# Redesigning a nanobody for a response regulator's receiver domain

The target was the receiver domain of a signal transduction response regulator from Rhodospirillales.

Target sequence: MAVKKTVLLVDDSRVARMMTRKMIETDRPGWQVVEAATGEEALEVYSRVLPDFVIMDVNMPGMGGLEATKRLKSVYPQAVVTLLTANIQDPVREQAEEMGVGFMSKPVRGDVLMAFLSVDEA

Starting nanobody, numbered sequentially rather than by an antibody scheme: EVQLVESGGGVVQPGRSLRLSCAASGFTISSTSMHWVRQAPGKGLEWIGNIKKDGSTNYNPSLKSLVTISRDDSTNTLYLQMNSLRAEDTAIYYCARDGERDDTSYDEDDSWGKGTLVTVSS

Predicted complex (target, then binder):
């Protein structure tokens, strides 16, 4: 029986969250998906839920994904995070590496997503 | 009541062009971001692109040269122009509406149309 995990999806777009949620539900049946629409909400939800994975969009109103990830990792160094961006830029990739988090481009590809969700498999 | 109704699908020969329509009611189509998404038989959902409130568009990089999203505010209608159709473009095509409020958790009740089937076949 597969171990059920919880994924926090953080994106201000409802369509983007739904697309990613459907990918997860298809390939990881029984996993839990929780959502946040802002970086501030993501920090609150994380502290309450303690999800196994965080998928964090970079471009959001307010705090944004880079700052939210920085704050999250400072409080929870074990947080397993990947950043999503529509435009790959060297500074975002470098910041992801400095924070010890993953990085992938939008739109989310299922194979890349599943590789991320397998990173803590053992 | 929010409704989205896709139309314009059908059987089309490879290499041809097709324009799909999404008639919106219950909200003003220019008040939110609108998306096109498709699902090929036996496959997952694939994001095609969006048009934002200001009229700017973003596209899935793998489809960018083949598709154009537009809207007509006077008829409250979203369009998807597809060119050089191939067998792999056979899918159900959906339009979807999104939110842009930065403090909203989500509201998902009437965010999708029922879809229109496009079959690319000789």

Nothing here was measured: the structures were computed, and every effect on binding reflects how a structure prediction model judged the interface.

## Trial 1: Gly99, Asp107 and Glu108

The binder's CDR3 loop received aspartate in place of Gly99, isoleucine in place of Asp107 and asparagine in place of Glu108. Predicted affinity was lower than for the starting design, which remained the reference, the best design so far and the base for the next trial. Neither version could be placed reliably on the target, so contacts could not explain the loss.

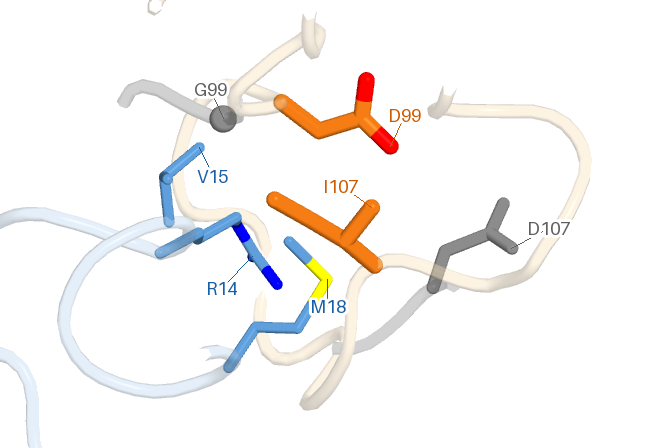
Isoleucine in place of Asp107 and aspartate in place of Gly99, with the old binder laid onto the new pose, old side chains gray, new ones orange, and target Arg14, Val15 and Met18 blue. Only one of the repeated predictions is pictured each time, with dashes for its possible hydrogen bonds; the text counts only contacts that most of the models share.

## Trial 2: Ala96, Ser105 and Asp107

With glutamate in place of Ala96, arginine in place of Ser105 and tryptophan in place of Asp107, the binder underperformed the reference in silico. All three replacements added bulk to CDR3, and the binding pose stayed uncertain.

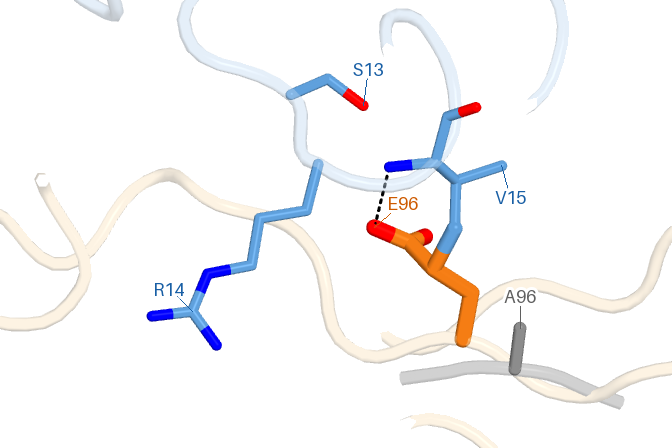
Glutamate in place of Ala96, beside target Ser13, Arg14 and Val15.

## Trial 3: His35, Asp98 and Thr104

Phenylalanine in place of His35 in CDR1 came with leucine in place of Asp98 and tryptophan in place of Thr104 in CDR3. Predicted affinity fell, and the set was dropped. Making these polar positions more hydrophobic produced no dependable pose.

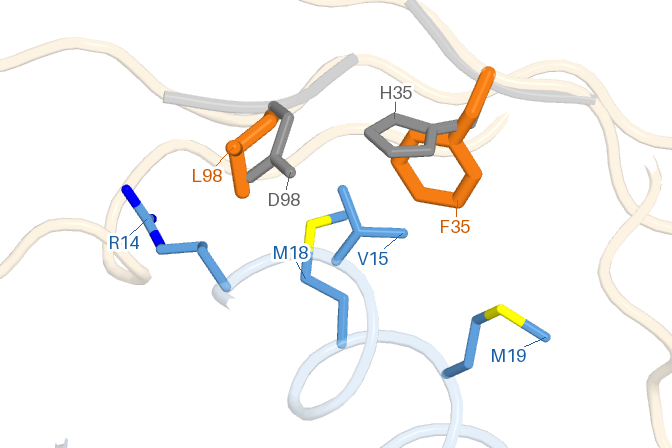
Leucine in place of Asp98 and phenylalanine in place of His35, overlaid in the new pose near target Arg14, Val15, Met18 and Met19.

## Trial 4: Asp98, Gly99 and Asp102

Isoleucine in place of Asp98, glutamine in place of Gly99 and proline in place of Asp102 also lowered predicted affinity. The replacements removed two negative charges and probably stiffened CDR3, but without a trustworthy pose the cause remained open.

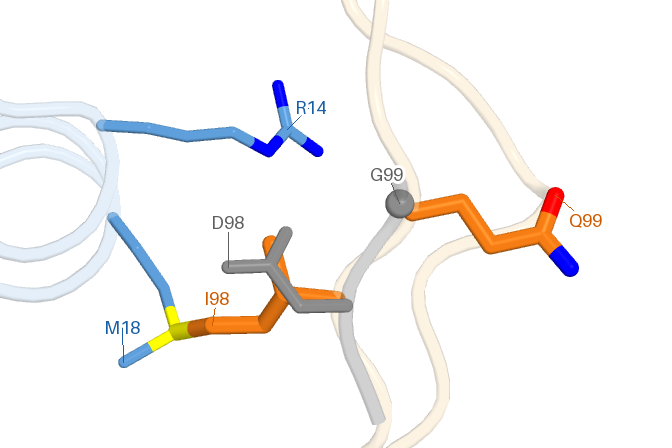
Isoleucine in place of Asp98 and glutamine in place of Gly99, overlaid in the new pose near target Arg14 and Met18.

## Trial 5: Ala96, Asp98 and Asp102

A CDR3 carrying glutamate in place of Ala96, proline in place of Asp98 and asparagine in place of Asp102 underperformed in silico, its placement still unresolved. Every set that replaced Asp98 had lost ground, hinting that this aspartate mattered, although it was never changed alone.

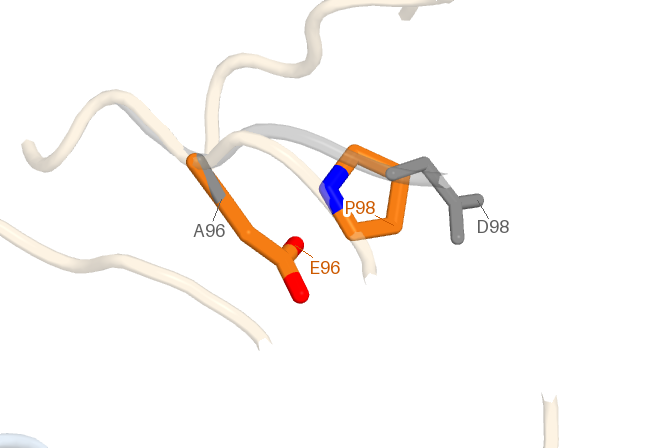
Proline in place of Asp98 and glutamate in place of Ala96, overlaid in the new pose, with no target residue near enough to draw.

## Trial 6: Gly99

On its own, aspartate in place of Gly99 left predicted affinity about the same and was not kept. The pose remained doubtful. This suggested that the loss in trial 1 involved the replacements at binder positions 107 and 108.

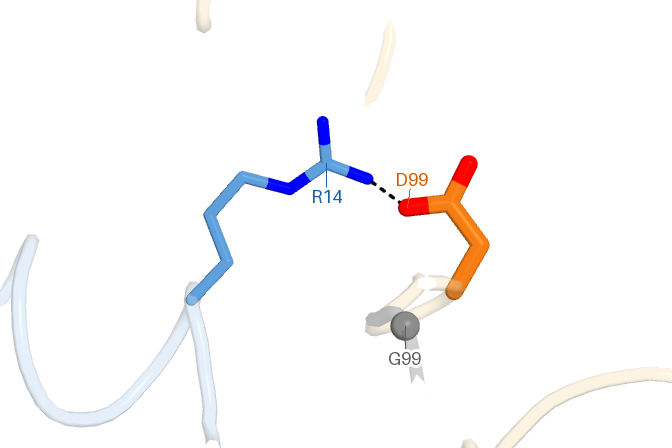
Aspartate in place of Gly99, beside target Arg14.

## Trial 7: Gly99, Ser105 and Tyr106

CDR3 took arginine in place of Gly99, valine in place of Ser105 and phenylalanine in place of Tyr106. Predicted affinity was lower than the reference's. The loop gained a positive charge and lost two hydroxyl groups, but no credible pose showed which change mattered.

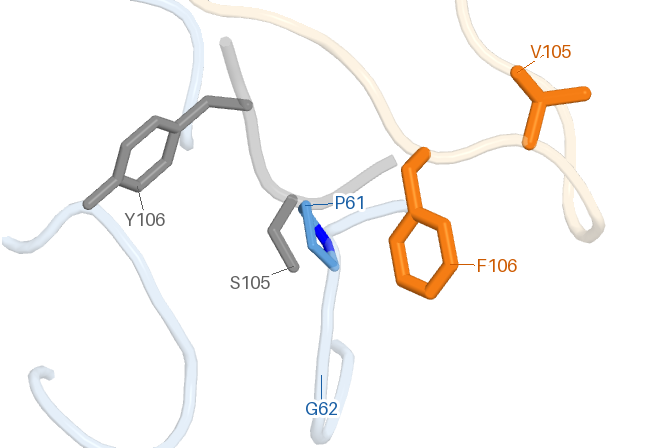
Phenylalanine in place of Tyr106 and valine in place of Ser105, overlaid in the new pose near target Pro61 and Gly62.

## Trial 8: His35, Asp102 and Thr104

Arginine in place of His35, serine in place of Asp102 and tyrosine in place of Thr104 gave a design that underperformed in silico. These CDR1 and CDR3 replacements shifted the binder's charge in the positive direction without settling where it sat.

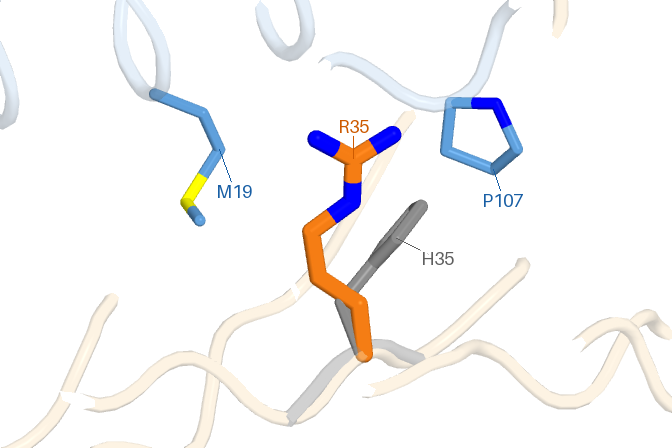
Arginine in place of His35, overlaid in the new pose near target Met19 and Pro107.

## Trial 9: His35, Thr104 and Asp107

The same loops received serine in place of His35, glutamine in place of Thr104 and tryptophan in place of Asp107, and predicted affinity dropped. There were no reliable contacts to read, though all three sets that removed the binder's Asp107 had now trailed the reference.

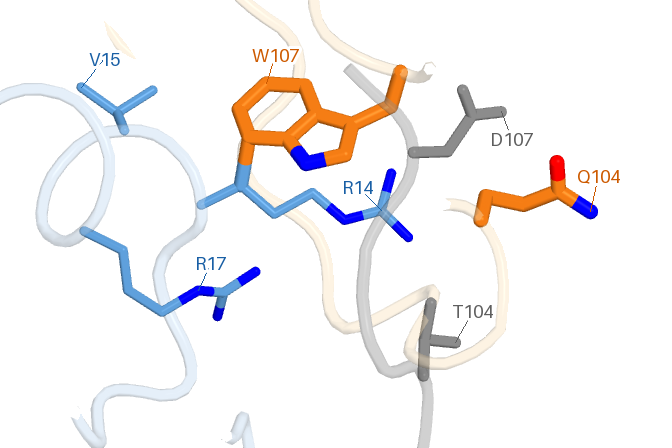
Tryptophan in place of Asp107 and glutamine in place of Thr104, with target Arg14, Val15 and Arg17.

## Trial 10: Asp103

Glutamine in place of Asp103 roughly matched the reference in silico. Neutralizing this CDR3 charge left the pose undetermined, and the starting design stayed the reference.

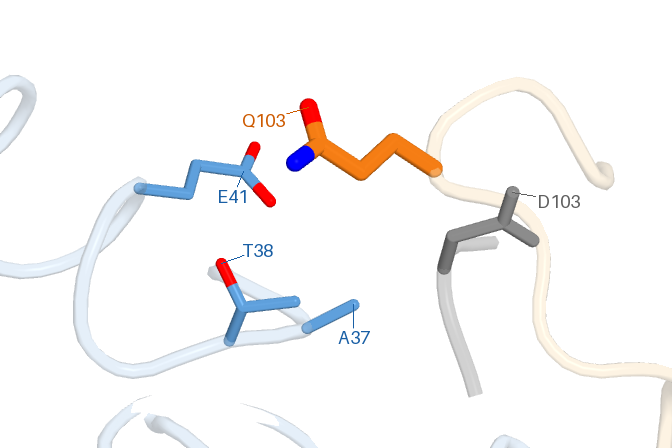
Glutamine in place of Asp103, overlaid in the new pose near target Ala37, Thr38 and Glu41.

## Trial 11: Glu100, Glu108 and Ser111

CDR3 received proline in place of Glu100, aspartate in place of Glu108 and alanine in place of Ser111. Predicted affinity was higher, and this design became the reference.

The binder now had a pose worth interpreting. Its Asp108 formed a salt bridge, a pairing of opposite charges, with target Arg14, and its Ala111 grazed the same arginine. Pro100 made no consistent contact, though proline's restricted backbone may have helped shape the loop. No single replacement could be credited.

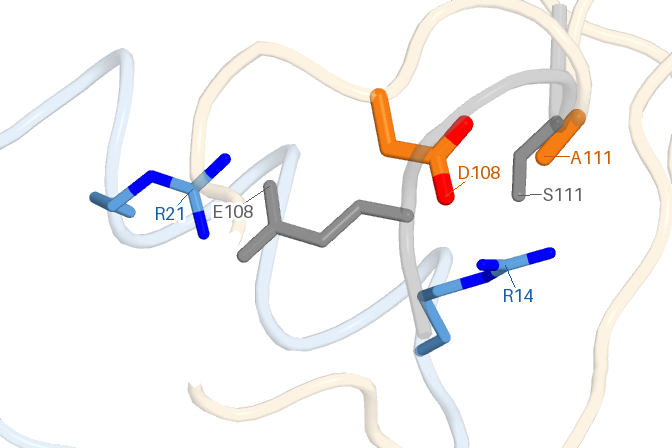
Aspartate in place of Glu108 and alanine in place of Ser111, with target Arg14 and Arg21.

## Trial 12: Met34, Gly99 and Asp103

Valine in place of Met34 in CDR1 accompanied aspartate in place of Gly99 and glutamate in place of Asp103 in CDR3. The combination outperformed the reference in silico and was carried forward.

The pose moved. Where Gly99 had only brushed target Arg14, Asp99 rested against it, setting an acid beside a positive charge. The longer Glu103 just reached target Arg17 and Ala37, whereas Asp103 had held no contact. Position 34 had no steady partner before or after.

Elsewhere, binder Ser105 gained a hydrogen bond to target Arg14, binder Arg101 left target Glu35, and binder Asp102 came near the similarly charged target Asp12. Since Asp99 had been neutral in trial 6, either it needed the altered loop or its companions supplied the gain.

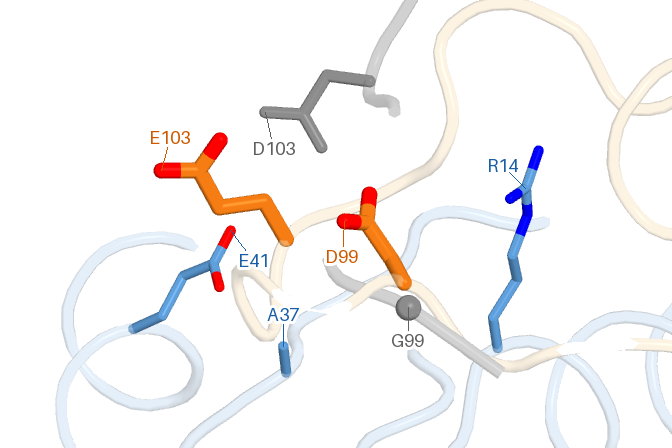
Aspartate in place of Gly99 and glutamate in place of Asp103, with target Arg14, Ala37 and Glu41.

## Trial 13: Asn58

With serine in place of Asn58 in CDR2, predicted affinity was essentially unchanged, and the reference stood. Neither side chain engaged the target consistently, which probably explained the indifference. Binder Thr104 picked up contacts with target Ala36 and Ala37, to no evident benefit.

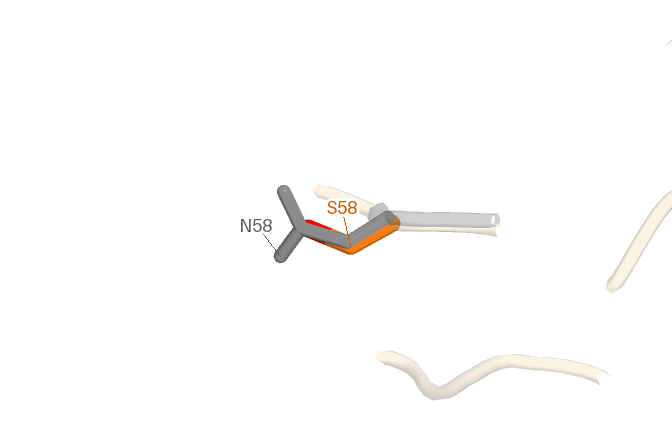
Serine in place of Asn58, with no target residue near enough to draw.

## Trial 14: Asn58, Ser105 and Asp108

Aspartate in place of Asn58, tyrosine in place of Ser105 and glutamate in place of Asp108 lowered predicted affinity and were discarded.

Ser105 had nestled against target Arg14 and hydrogen-bonded to it, but the much larger tyrosine only skimmed it in a shifted pose. Position 108 touched that arginine lightly with either acid, and position 58 stayed uninvolved. Losing the serine's close fit was a plausible cause, though not an isolated one. The design lost ground even though binder Asp102 moved away from target Asp12.

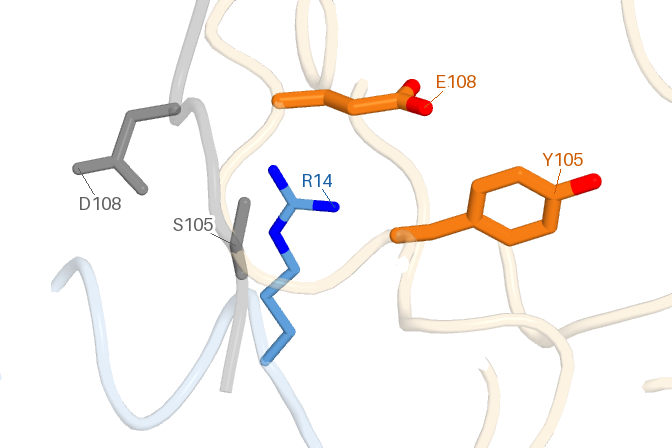
Glutamate in place of Asp108 and tyrosine in place of Ser105, overlaid in the new pose near target Arg14.

## Trial 15: Asp102

Tryptophan in place of Asp102 in CDR3 raised predicted affinity, giving a new reference.

The aspartate had sat near target Asp12, where two negative charges would be expected to repel. Tryptophan made no lasting target contact, so the benefit probably came from removing that repulsion or letting the binder resettle. Binder Leu45 now lay against target Met19 and Lys22, and binder Tyr106 against target Arg17.

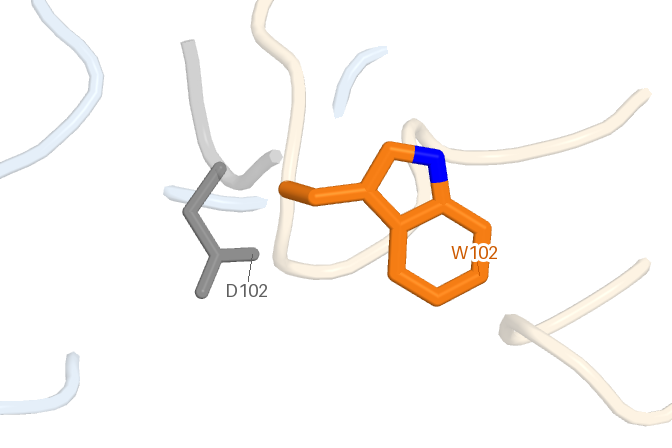
Tryptophan in place of Asp102, overlaid in the new pose, with no target residue near enough to draw.

## Trial 16: Asp108

Tryptophan in place of Asp108 in CDR3 made predicted affinity far lower, and the aspartate was retained.

In the current reference, Asp108 lay against target Met18 and formed salt bridges with target Arg21 and Lys22, neighbors on one helix. A bulky, neutral ring could not pair with those charges and may not have fitted. With it, the binder no longer had a reliable pose.

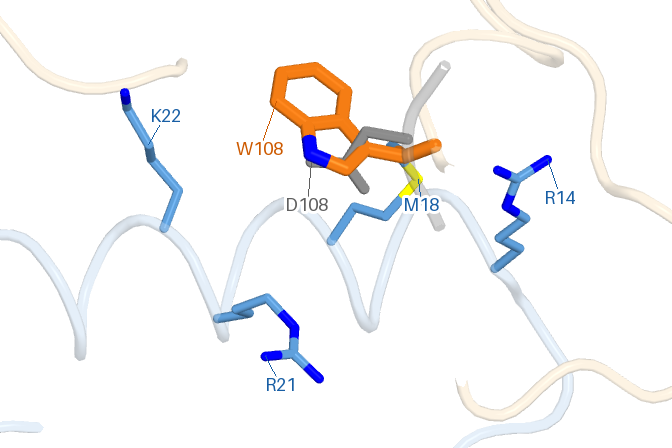
Tryptophan in place of Asp108, with target Arg14, Met18, Arg21 and Lys22.

## Trial 17: Lys53, Arg101 and Asp109

Arginine in place of Lys53 in CDR2 joined proline in place of Arg101 and glutamate in place of Asp109 in CDR3. This design outperformed the reference in silico and succeeded it.

Asp109 had made only glancing contact with target Arg14, whereas Glu109 formed a backbone hydrogen bond to it. Positions 53 and 101 had no regular target contacts in either design, and binder Leu45 lost touch with target Lys22. A better-arranged loop, perhaps stiffened by proline, was a possible explanation, but the three effects could not be separated.

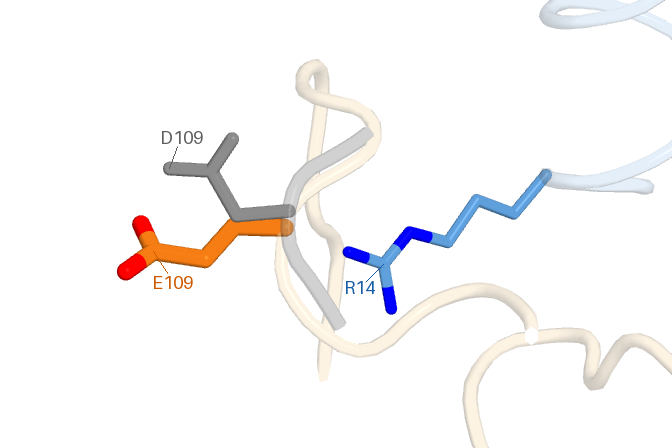
Glutamate in place of Asp109, beside target Arg14.

## Trial 18: Asp108

With glycine in place of Asp108, the binder underperformed in silico, and the reference was kept.

Glycine gave up the salt bridges to target Arg21 and Lys22 and scarcely reached target Arg14 and Met18. Its binder neighbors suffered too: Asp107 lost a salt bridge to target Arg14, Glu109 lost its backbone hydrogen bond there, and Tyr106 left target Ala36. Binder Leu45 regained target Lys22 and binder Ser105 hydrogen-bonded to target Arg14, without making up the difference. Since both a large and a minimal neutral residue fared worse here, the aspartate's charge probably mattered.

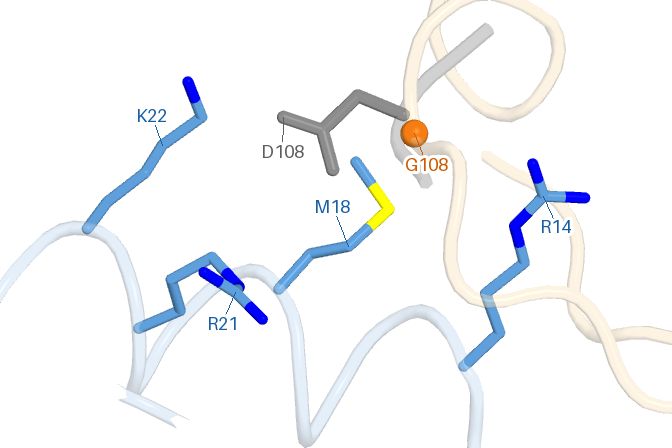
Glycine in place of Asp108, with target Arg14, Met18, Arg21 and Lys22.

## The resulting design

The best design came from trial 17. It carried Val34, Arg53, Asp99, Pro100, Pro101, Trp102, Glu103, Asp108, Glu109 and Ala111. Its predicted affinity was far higher than the starting design's, and its interface was modelled with confidence.

Final sequence: EVQLVESGGGVVQPGRSLRLSCAASGFTISSTSVHWVRQAPGKGLEWIGNIKRDGSTNYNPSLKSLVTISRDDSTNTLYLQMNSLRAEDTAIYYCARDDPPWETSYDDEDAWGKGTLVTVSS

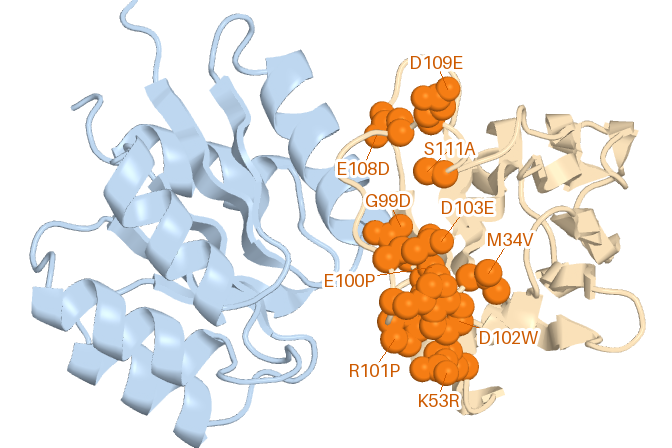
The whole final complex, with the target pale blue, the binder pale orange and side chains that differ from the start as orange spheres.

## What this target wants from a binder

The predictions favored an acidic CDR3 facing the target's positively charged helix. Target Arg14 was the hub, forming salt bridges with binder Asp99, Asp107 and Asp110, taking backbone hydrogen bonds from Asp107 and Glu109, and lying against the small Ser105 and Ala111. Binder Arg97 remained nearby as an untested like charge. The best-supported preference was aspartate at binder position 108, paired with target Arg21 and Lys22.

Hydrogen bonds flanked these charges. Binder Asp98 bonded to target Ser13 and the backbone of Arg14 and Val15. Binder Tyr106 bonded to target Glu41 while lying against target Arg17, Glu35 and Ala36, a role suited to a ring with a hydroxyl.

The target's nonpolar patch was covered by mostly hydrophobic or aromatic side chains. Binder His35 and Ala96 met target Val15. From the binder's framework, Val37, Leu45 and Trp47 met target Met19, Trp47 and Asn60 met target Pro107, and Trp112 met target Met18 and Lys22.

The predictions argued against an acid at binder position 102, near target Asp12, and against a neutral residue at 108. More tentatively, because those replacements came in groups, they disfavored enlarging the binder's Ala96 or Ser105 and replacing its His35, Asp98 or Asp107.